The starting design is an antibody Fv modeled against choline-binding protein A from Lachnospiraceae, possibly a single domain of that protein. All structures here are computed, so every effect on binding is a prediction, not a measurement.

Target: MFAVVPAFASPEHAKTGNFSWVTTNNSWVAYNEQGGLATGWIKYHDNIYYLNKSGVMKTGWIKEDNNWYYLKEDSGELITNQWVDNYYLDATGKMAKIR

Starting design: VH: QVQLQQSGTELVMPGASVKMSCKASGYTFKGGQIHWVKQRPGQGLEWIGSIFPYIGFTSHNEKFKGKATLTVDESSSTAYMQLSSLTSEDSAVYFCSRSYGAGSGMEYWGQGTSVTVSS VL: DIVLTQSPAILSVSPGERVSFSCRASQNIISLLHWYQQRTNESPRLIIKYSTTLESGIPSRFSGSGSGTDFTLSINSVESEDIADYYCQQSYSLPLTFGGGTKLELK

Predicted starting complex, target first:
């Protein structure tokens, strides 16, 4: 039996592509070049984003694969190498320190 | 060097239609969406609608449904807007612009196409 | 529709003065508010995105602040090249909307 690690399991494995962003009812979704709804971690113009299983872009704190990540409240961009409140996000976006 | 080059000035009769173009070059063709924005002389900016270059999906300001038709030709990196049933209220400068990313601003703008509907 | 109300309609200042532009949204739009400069006979130009982020190539004398419903664009020392109309625009929901604009002019 093989455990398949989904392509969106971590920011390091974000799918890079040309995405079309559409807003509906105060939510953002992204369409890939095949016209399909993107889910999981994606990379667009050097920024990383997370879309849930319904394709909705997440903001704020999320927990994925036992790690905490922070996505900017306005843009949804993954925060790296900086403090958010009392939590530090490392180079991969993982919460690594508390102060 | 991202550029949006728009087609030239139009002088048209009431009741006619006009189709203008917005050609993208440089890095602007990667994803995102193309917007069309109206500005009447001495007035502010008004969003007409947007088109997503790859999937062809459009959104319109309800005010412009039936007035503006948005299309794109991906092979030429060109977006088009057709305005129908022209009246004097349609006399304006029409800008195309491009945005990338969720909730982003309009990062690139064309030079505008002036449309004058004769009285 | 989200209405953006800009005030005042006209700002008259002397070179070197600090100036602030106001934009008020009819509902909470978090920080999905962008600012544009439009000089006479030119296209709009994005200067501030997401309320506070300076767009590449824009002079550091420009800054933006605010979230929710009240937003401010500031120029800390006005130069003659800053004479233009300034517009705010929200990207929180469709239809996308602009404020009515504020004209900056020299005394």
């Amino acid at each position: 039996m093989f455990a398949v690690v989904p392509a969106f399991a971590s920011p390091e494995h974000a799918k890079t592509g040309n995405f079309s962003w559409v807003t509906t009812n105060n939510s953002w979704v992204a369409y890939n070049e095949q016209g399909g709804l993107a889910t999981g971690w994606i990379k667009y113009h050097d920024n990383i984003y997370y879309l849930n299983k319904s394709g909705v872009m997440k903001t704020g704190w999320i927990k994925e694969d036992n790690n905490w990540y922070y996505l900017k409240e306005d843009s949804g961009e993954l925060i790296t190498n900086q403090w958010v409140d009392n939590y530090y996000l490392d180079a991969t976006g993982k919460m690594a320190k508390i102060r | 060097q991202v550029q949006l080059q728009q087609s030239g000035t139009e002088l048209v009769m009431p009741g006619a239609s006009v189709k203008m173009s917005c050609k993208a070059s440089g890095y602007t063709f990667k994803g995102g969406q193309i917007h069309w924005v109206k500005q009447r002389p001495g007035q502010g900016l008004e969003w007409i609608g947007s088109i997503f270059p790859y999937i062809g999906f459009t959104s319109h300001n309800e005010k412009f449904k039936g007035k503006a038709t948005l299309t794109v030709d991906e092979s030429s990196s060109t977006a088009y807007m057709q305005l129908s049933s022209l009246t004097s209220e349609d006399s304006a400068v029409y800008f195309c612009s491009r945005s990338y990313g969720a909730g982003s601003g309009m990062e690139y703008w064309g030079q505008g196409t002036s449309v004058t509907v004769s009285s | 529709d989200i209405v953006l109300t800009q005030s005042p309609a006209i700002l008259s200042v002397s070179p070197g003065e600090r100036v602030s532009f106001s934009c008020r949204a009819s509902q909470n739009i978090i920080s999905l508010l962008h600012w544009y400069q439009q000089r006479t006979n030119e296209s709009p130009r994005l200067i501030i995105k997401y309320s506070t982020t300076l767009e590449s190539g824009i002079p550091s004398r420009f800054s933006g602040s605010g979230s929710g419903t009240d937003f401010t664009l500031s120029i800390n020392s006005v130069e003659s090249e800053d004479i233009a109309d300034y517009y705010c625009q929200q990207s929180y929901s469709l239809p996308l909307t602009f404020g009515g604009g504020t004209k900056l002019e020299l005394k």

Numbering runs sequentially along each chain, not by an antibody scheme. The heavy chain lies along the target strand carrying S20, W21 and V22. CDR-H1 hydrogen-bonds to the backbone of target F19 and W21, CDR-H2 covers target V22, Y31 and E33, and CDR-H3 reaches target W21, W28, Y44, H45 and M57. The light chain meets target T23, N26, D74 and S75. Each candidate is made from the baseline, the best design up to that point.

The first candidate combines heavy-chain Y54->N and A102->P. The tyrosine rests against target E33, and the alanine against target W21, W28 and M57. Against the baseline, the pair is predicted to be stronger, and both mutations carry forward. N54 hydrogen-bonds to the backbone of target N18, Y31 and N32, and its own backbone bonds to target S20. P102 keeps the alanine's partners and adds target Y49. A short amide probably suits the exposed backbone, while proline offers a compact, rigid surface to the aromatic rings. Neither mutation can be credited alone.

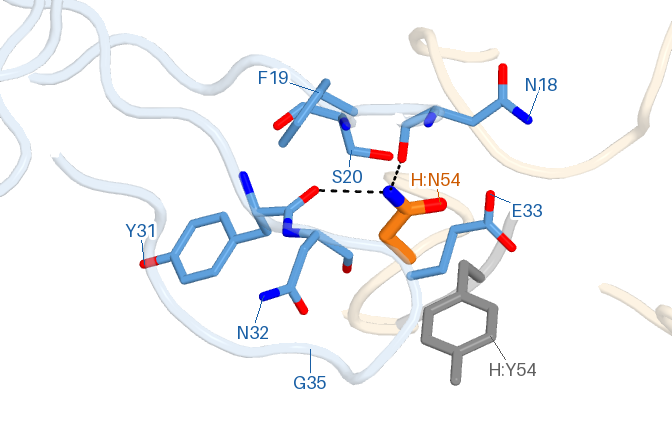
Heavy-chain Y54->N among target N18, S20, Y31, N32 and E33, with the old side chain gray, the new one orange and target residues blue. These views use one predicted model apiece and draw its polar contacts as dashes; the discussion ignores those that don't recur across predictions.

Next come light-chain I30->N and Y92->F. The isoleucine grazes target E73 and D74, and the tyrosine lies against target N26. Swapping in the pair is expected to leave a weaker binder. F92 still meets target N26, but N30 has no lasting contact, and heavy-chain Q33 and N54 lose their packing with target W21 and Y31, respectively. Small changes at the edge may shift how the whole Fv sits.

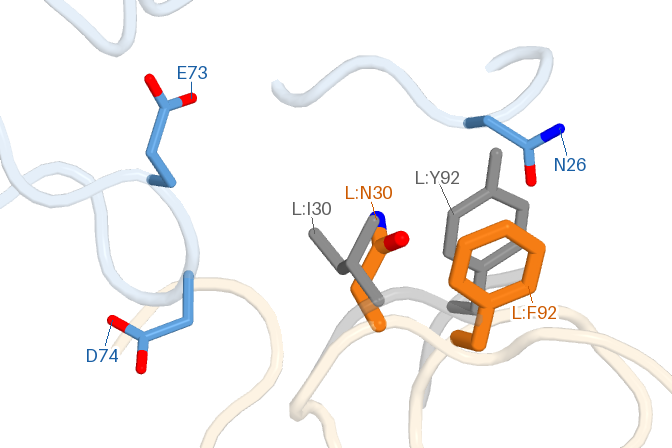
Light-chain Y92->F and I30->N with target N26, E73 and D74.

Heavy-chain F52->L and P102->G alter the phenylalanine over target W21 and V22 and the proline among target W21, W28, Y49 and M57. Introducing them lowers predicted binding. L52 finds target S20, V22 and Y31, while G102 only skims target W21, W28 and S75. Heavy-chain N54 gains a hydrogen bond to target S20 but loses packing with target Y31 and N32. Emptying the aromatic pocket is a plausible cost, though the leucine may contribute.

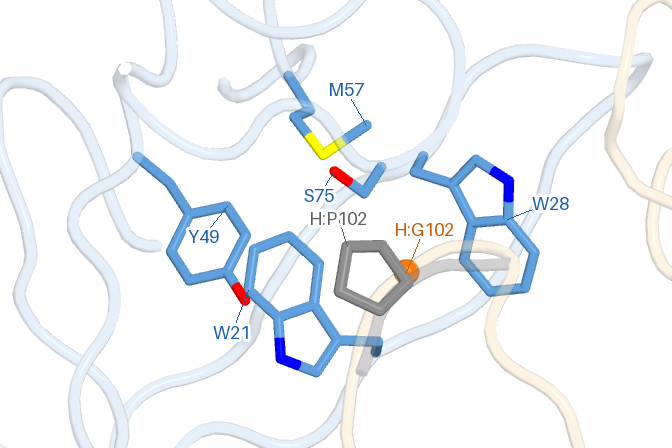
Heavy-chain P102->G with target W21, W28, Y49, M57 and S75.

Another candidate pairs heavy-chain G31->S with P102->V. The glycine lightly touches target N18, F19, S20 and Y44, and the proline occupies its aromatic pocket. Relative to the baseline, the prediction is far weaker. The complex has no reliable placement, so new contacts cannot be read. Serine may crowd the close approach of CDR-H1, or branched valine may fit the pocket poorly.

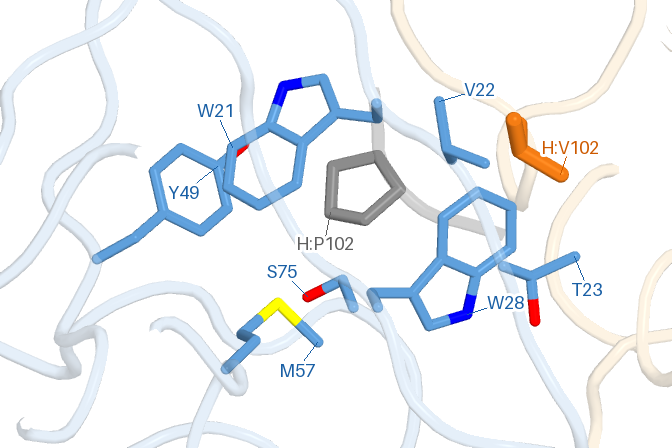
Heavy-chain P102->V, laid onto the earlier design's pose, with target W21, W28, Y49 and M57.

Light-chain L32->V shortens a side chain that sits against target D74. The swap gives a stronger predicted binder and joins the baseline. V32 meets the same aspartate, so the contacts do not explain the gain, although a smaller hydrophobic group may be easier to accommodate beside the charge.

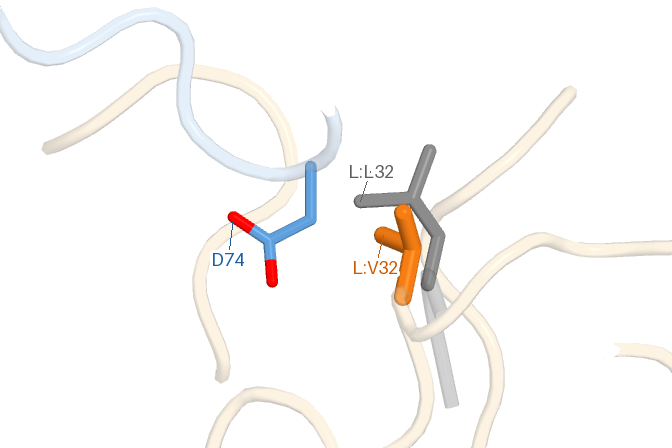
Light-chain L32->V beside target D74.

Heavy-chain P102->M and G103->L change both the pocket proline and the adjacent glycine, which brushes target W28. Introducing them is predicted to cut binding sharply, and the Fv no longer settles into a dependable pose. Two larger side chains probably exceed the room around the target's tryptophans.

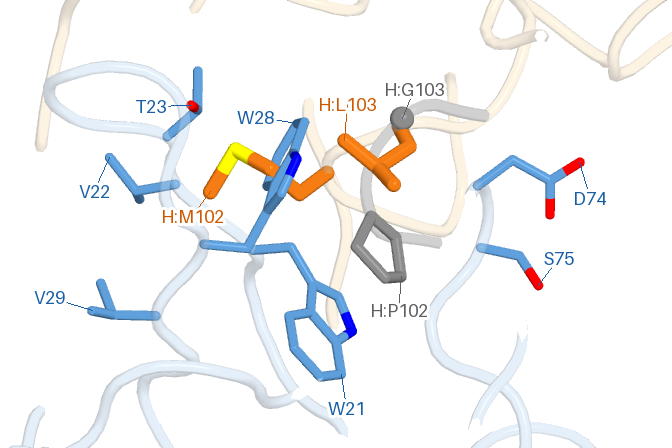
Heavy-chain P102->M and G103->L, laid onto the earlier design's pose, with target W21, T23, W28 and D74.

Heavy-chain G103->P is then combined with light-chain S93->G. The original residues make only glancing contact, with target W28 and N26 respectively. Compared with the baseline, this candidate is computed to be much weaker, and its placement is uncertain. Proline may lack the space or backbone freedom that glycine has there, though a loosened CDR-L3 could also matter.

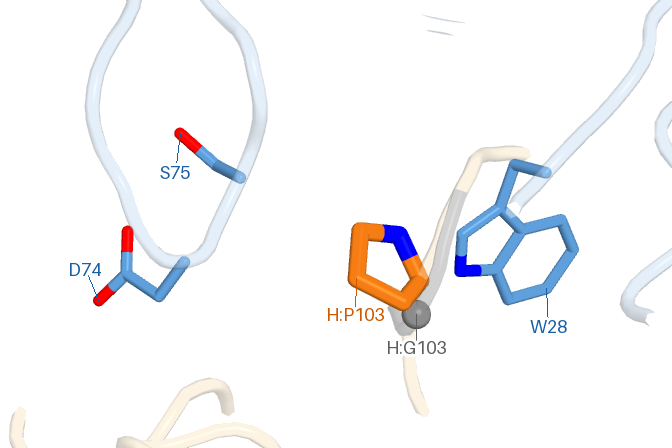
Heavy-chain G103->P with target W28, D74 and S75.

Heavy-chain N54->L and P102->T replace the asparagine bonded to target N18, S20, Y31 and N32 and the proline lodged against target W21, W28, Y49 and M57. Swapping them in should, by prediction, leave a far weaker binder. No trustworthy pose emerges. Leucine cannot make the amide's hydrogen bonds, and threonine brings a branched, polar group to a largely nonpolar pocket, so either could be responsible.

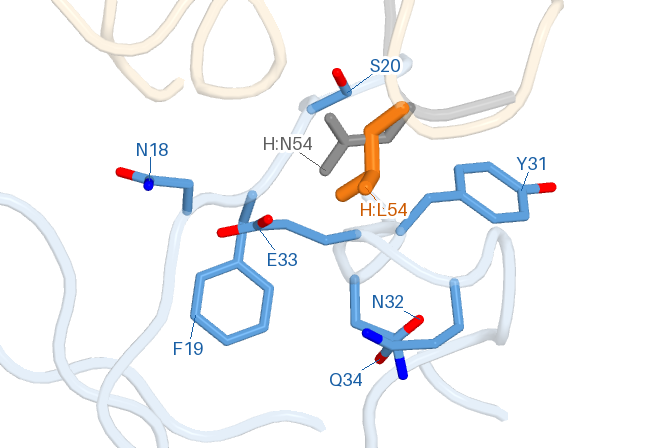
Heavy-chain N54->L, laid onto the earlier design's pose, with target N18, S20, Y31 and N32.

The next pair is heavy-chain G101->S and light-chain Y50->F. The glycine skims target W21 and Y44, and the tyrosine covers target D74 and S75. Introducing these mutations greatly lowers predicted binding. F50 keeps both partners and S101 merely adds a light touch on target Y49, so the contacts leave the drop unexplained. A hydroxyl lost beside the acidic loop and strain in CDR-H3 are both possibilities.

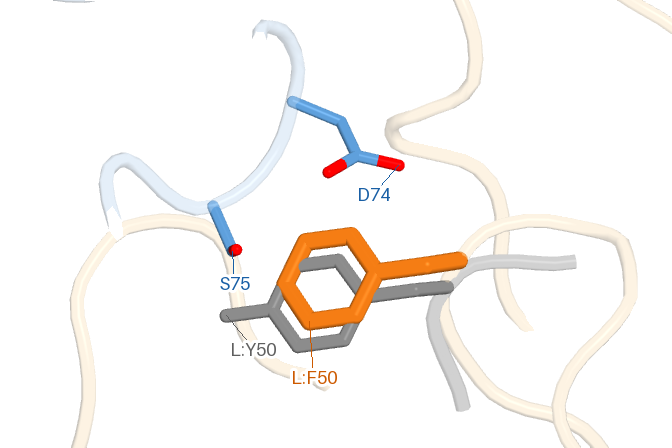
Light-chain Y50->F with target D74 and S75.

Heavy-chain G103->F changes only the glycine next to target W28. Versus the baseline, it is modeled as far weaker, with no well-defined binding pose. This time the loss belongs to position 103 alone. Together with the leucine and proline candidates, it suggests that the loop needs glycine's small size or flexibility here.

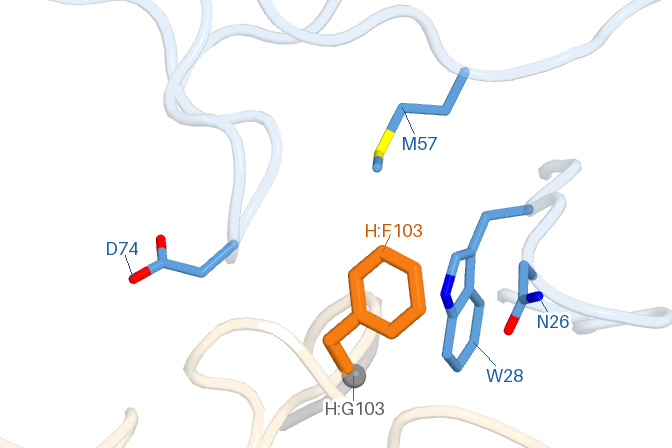
Heavy-chain G103->F with target N26, W28, M57 and D74.

Heavy-chain P53->N and G101->L involve two slight contacts, the proline with target S20 and the glycine with target W21 and Y44. Swapping in both yields a much weaker predicted binder that cannot be placed with confidence. The proline may shape CDR-H2, and position 101 may have little room for a side chain, as the serine candidate also hints. Neither idea is tested separately.

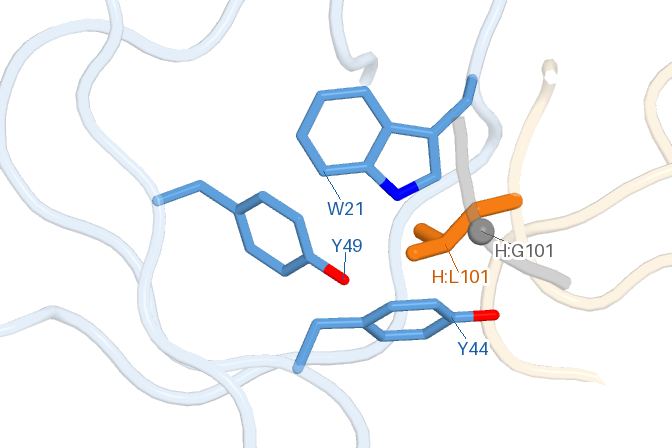
Heavy-chain G101->L, laid onto the earlier design's pose, with target W21, Y44 and Y49.

Heavy-chain F52->V and I55->V trim two CDR-H2 residues. In the current baseline, the phenylalanine contacts target V22 and the isoleucine target Y31 and G35. Introducing the valines raises predicted binding, and both carry forward. V52 adds target S20, V55 keeps its partners, and heavy-chain F57 now reaches target Y31. Heavy-chain N54 gives up its packing with target Y31, and heavy-chain Y100 loses a backbone hydrogen bond to target Y44. Smaller side chains may let the loop settle closer. Leucine at 52 was part of a weaker candidate, but that one also lacked the pocket proline.

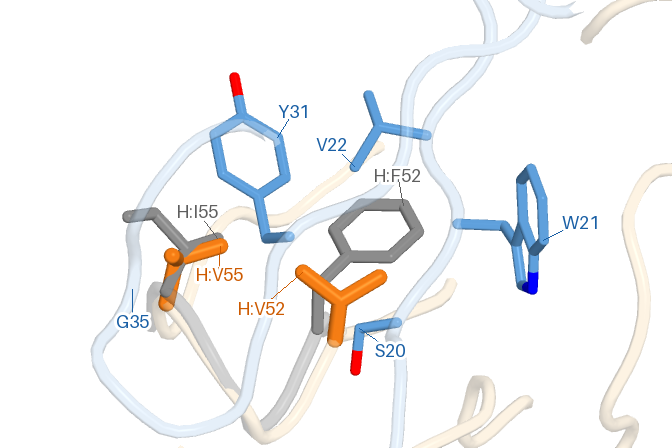
Heavy-chain F52->V and I55->V with target S20, W21, V22, Y31 and G35.

Heavy-chain P102->I is a lone mutation at the proline facing target W21, W28, Y49 and M57. Set against the baseline, it is predicted to be far weaker, and the pose becomes unreliable. Hydrophobicity alone is apparently not enough. Across the variants at 102, the pocket seems to want a small side chain that still fills it: alanine and proline sit there, glycine hardly reaches, and every candidate with a branched or longer residue lacks a clear pose.

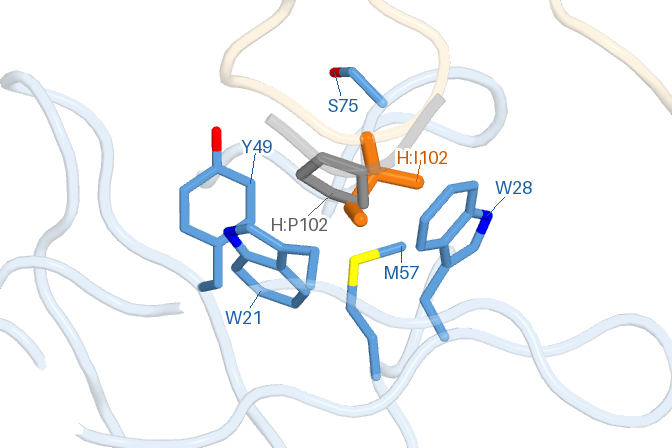
Heavy-chain P102->I with target W21, W28, Y49, M57 and S75.

Heavy-chain Y100->L comes with light-chain S93->K. The tyrosine lies against target Y44 and H45 and bonds through its backbone to target W21, while the serine grazes target N26. Swapping in the pair leaves a binder predicted to be about as good, and the baseline stays. L100 keeps the packing without that hydrogen bond, and K93 reaches target N25. An aliphatic side chain seems able to cover the tyrosine's patch.

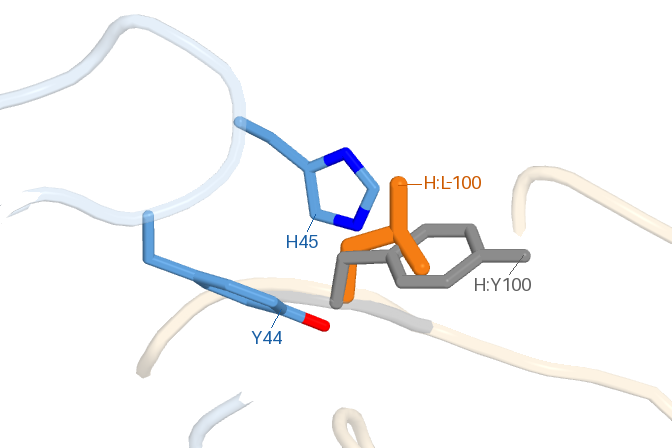
Heavy-chain Y100->L with target Y44 and H45.

Heavy-chain P53->F and Y100->F alter the proline near target S20 and the tyrosine on target Y44 and H45. Introducing them is expected to lower binding greatly. F100 keeps its packing and bonds through its backbone to target Y44, but F53 finds no stable contact. Heavy-chain G32 loses its hydrogen bonds to target F19 and S20, and heavy-chain K30 leaves target E33. Since position 100 accepts leucine, the proline replacement is the likelier cause, perhaps by displacing CDR-H1 from the strand.

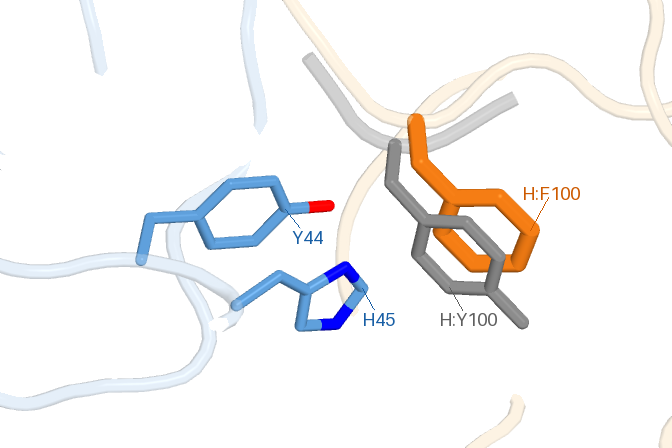
Heavy-chain Y100->F with target Y44 and H45.

Heavy-chain Y100->L is also tried by itself, removing the ring that meets target Y44 and H45. Against the baseline, the prediction is roughly equivalent, and the mutation is not kept. Leucine again holds both partners without the backbone bond to target W21, which suggests that the ring, its hydroxyl and that bond are dispensable here.

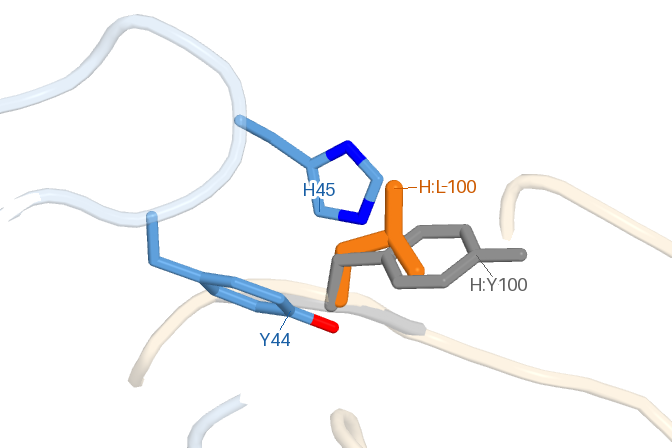
Heavy-chain Y100->L beside target Y44 and H45.

A further candidate joins heavy-chain Y100->L, at the same contact with target Y44 and H45, to light-chain T52->S, where the threonine has no persistent target partner. Swapping in both gives about the same predicted binding, and the baseline is unchanged. L100 behaves as before and S52 makes no regular contact, consistent with a conservative change outside the interface.

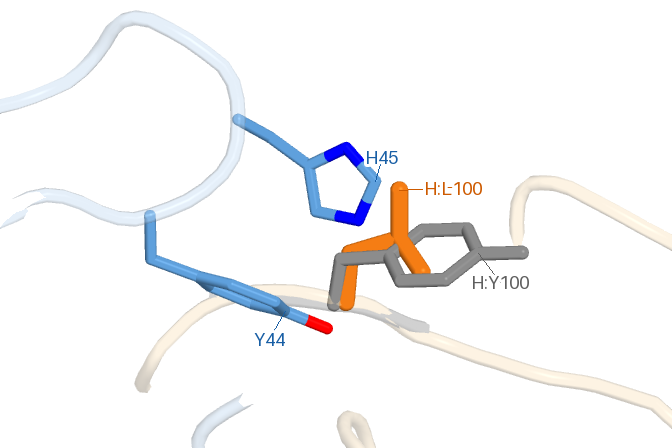
Heavy-chain Y100->L against target Y44 and H45.

The best design overall carries heavy-chain F52->V, Y54->N, I55->V and A102->P with light-chain L32->V. It is predicted to bind far better than the starting design, and its interface is modeled with confidence.

Final design: VH: QVQLQQSGTELVMPGASVKMSCKASGYTFKGGQIHWVKQRPGQGLEWIGSIVPNVGFTSHNEKFKGKATLTVDESSSTAYMQLSSLTSEDSAVYFCSRSYGPGSGMEYWGQGTSVTVSS VL: DIVLTQSPAILSVSPGERVSFSCRASQNIISVLHWYQQRTNESPRLIIKYSTTLESGIPSRFSGSGSGTDFTLSINSVESEDIADYYCQQSYSLPLTFGGGTKLELK

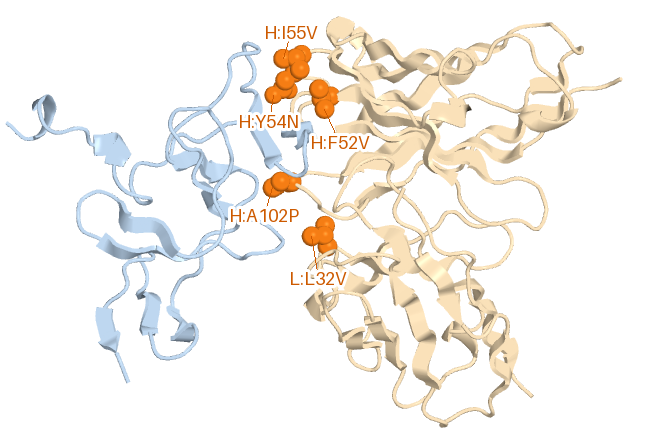
The whole final complex, with the target pale blue, the binder pale orange and side chains that differ from the start as orange spheres.

For this target, the predictions favor a close fit built from small residues. Two heavy-chain positions appear central: proline at 102 in the pocket of target W21, W28, Y49 and M57, and asparagine at 54 against the backbone of target N18, Y31 and N32. Heavy-chain G32 bonds to target F19 and S20, compact valines at heavy-chain 52 and 55 suit target V22 and Y31, and heavy-chain 100 can cover target Y44 and H45 with tyrosine or leucine. At target D74, the favored light-chain residues are valine at 32 and, less certainly, tyrosine at 50.

The predictions argue most clearly against added bulk at heavy-chain 102 and 103. They also favor keeping heavy-chain G31, P53 and G101 and light-chain I30 and Y92, although each was changed only alongside another mutation. A residue with little target contact may still be holding its loop in the shape this surface requires.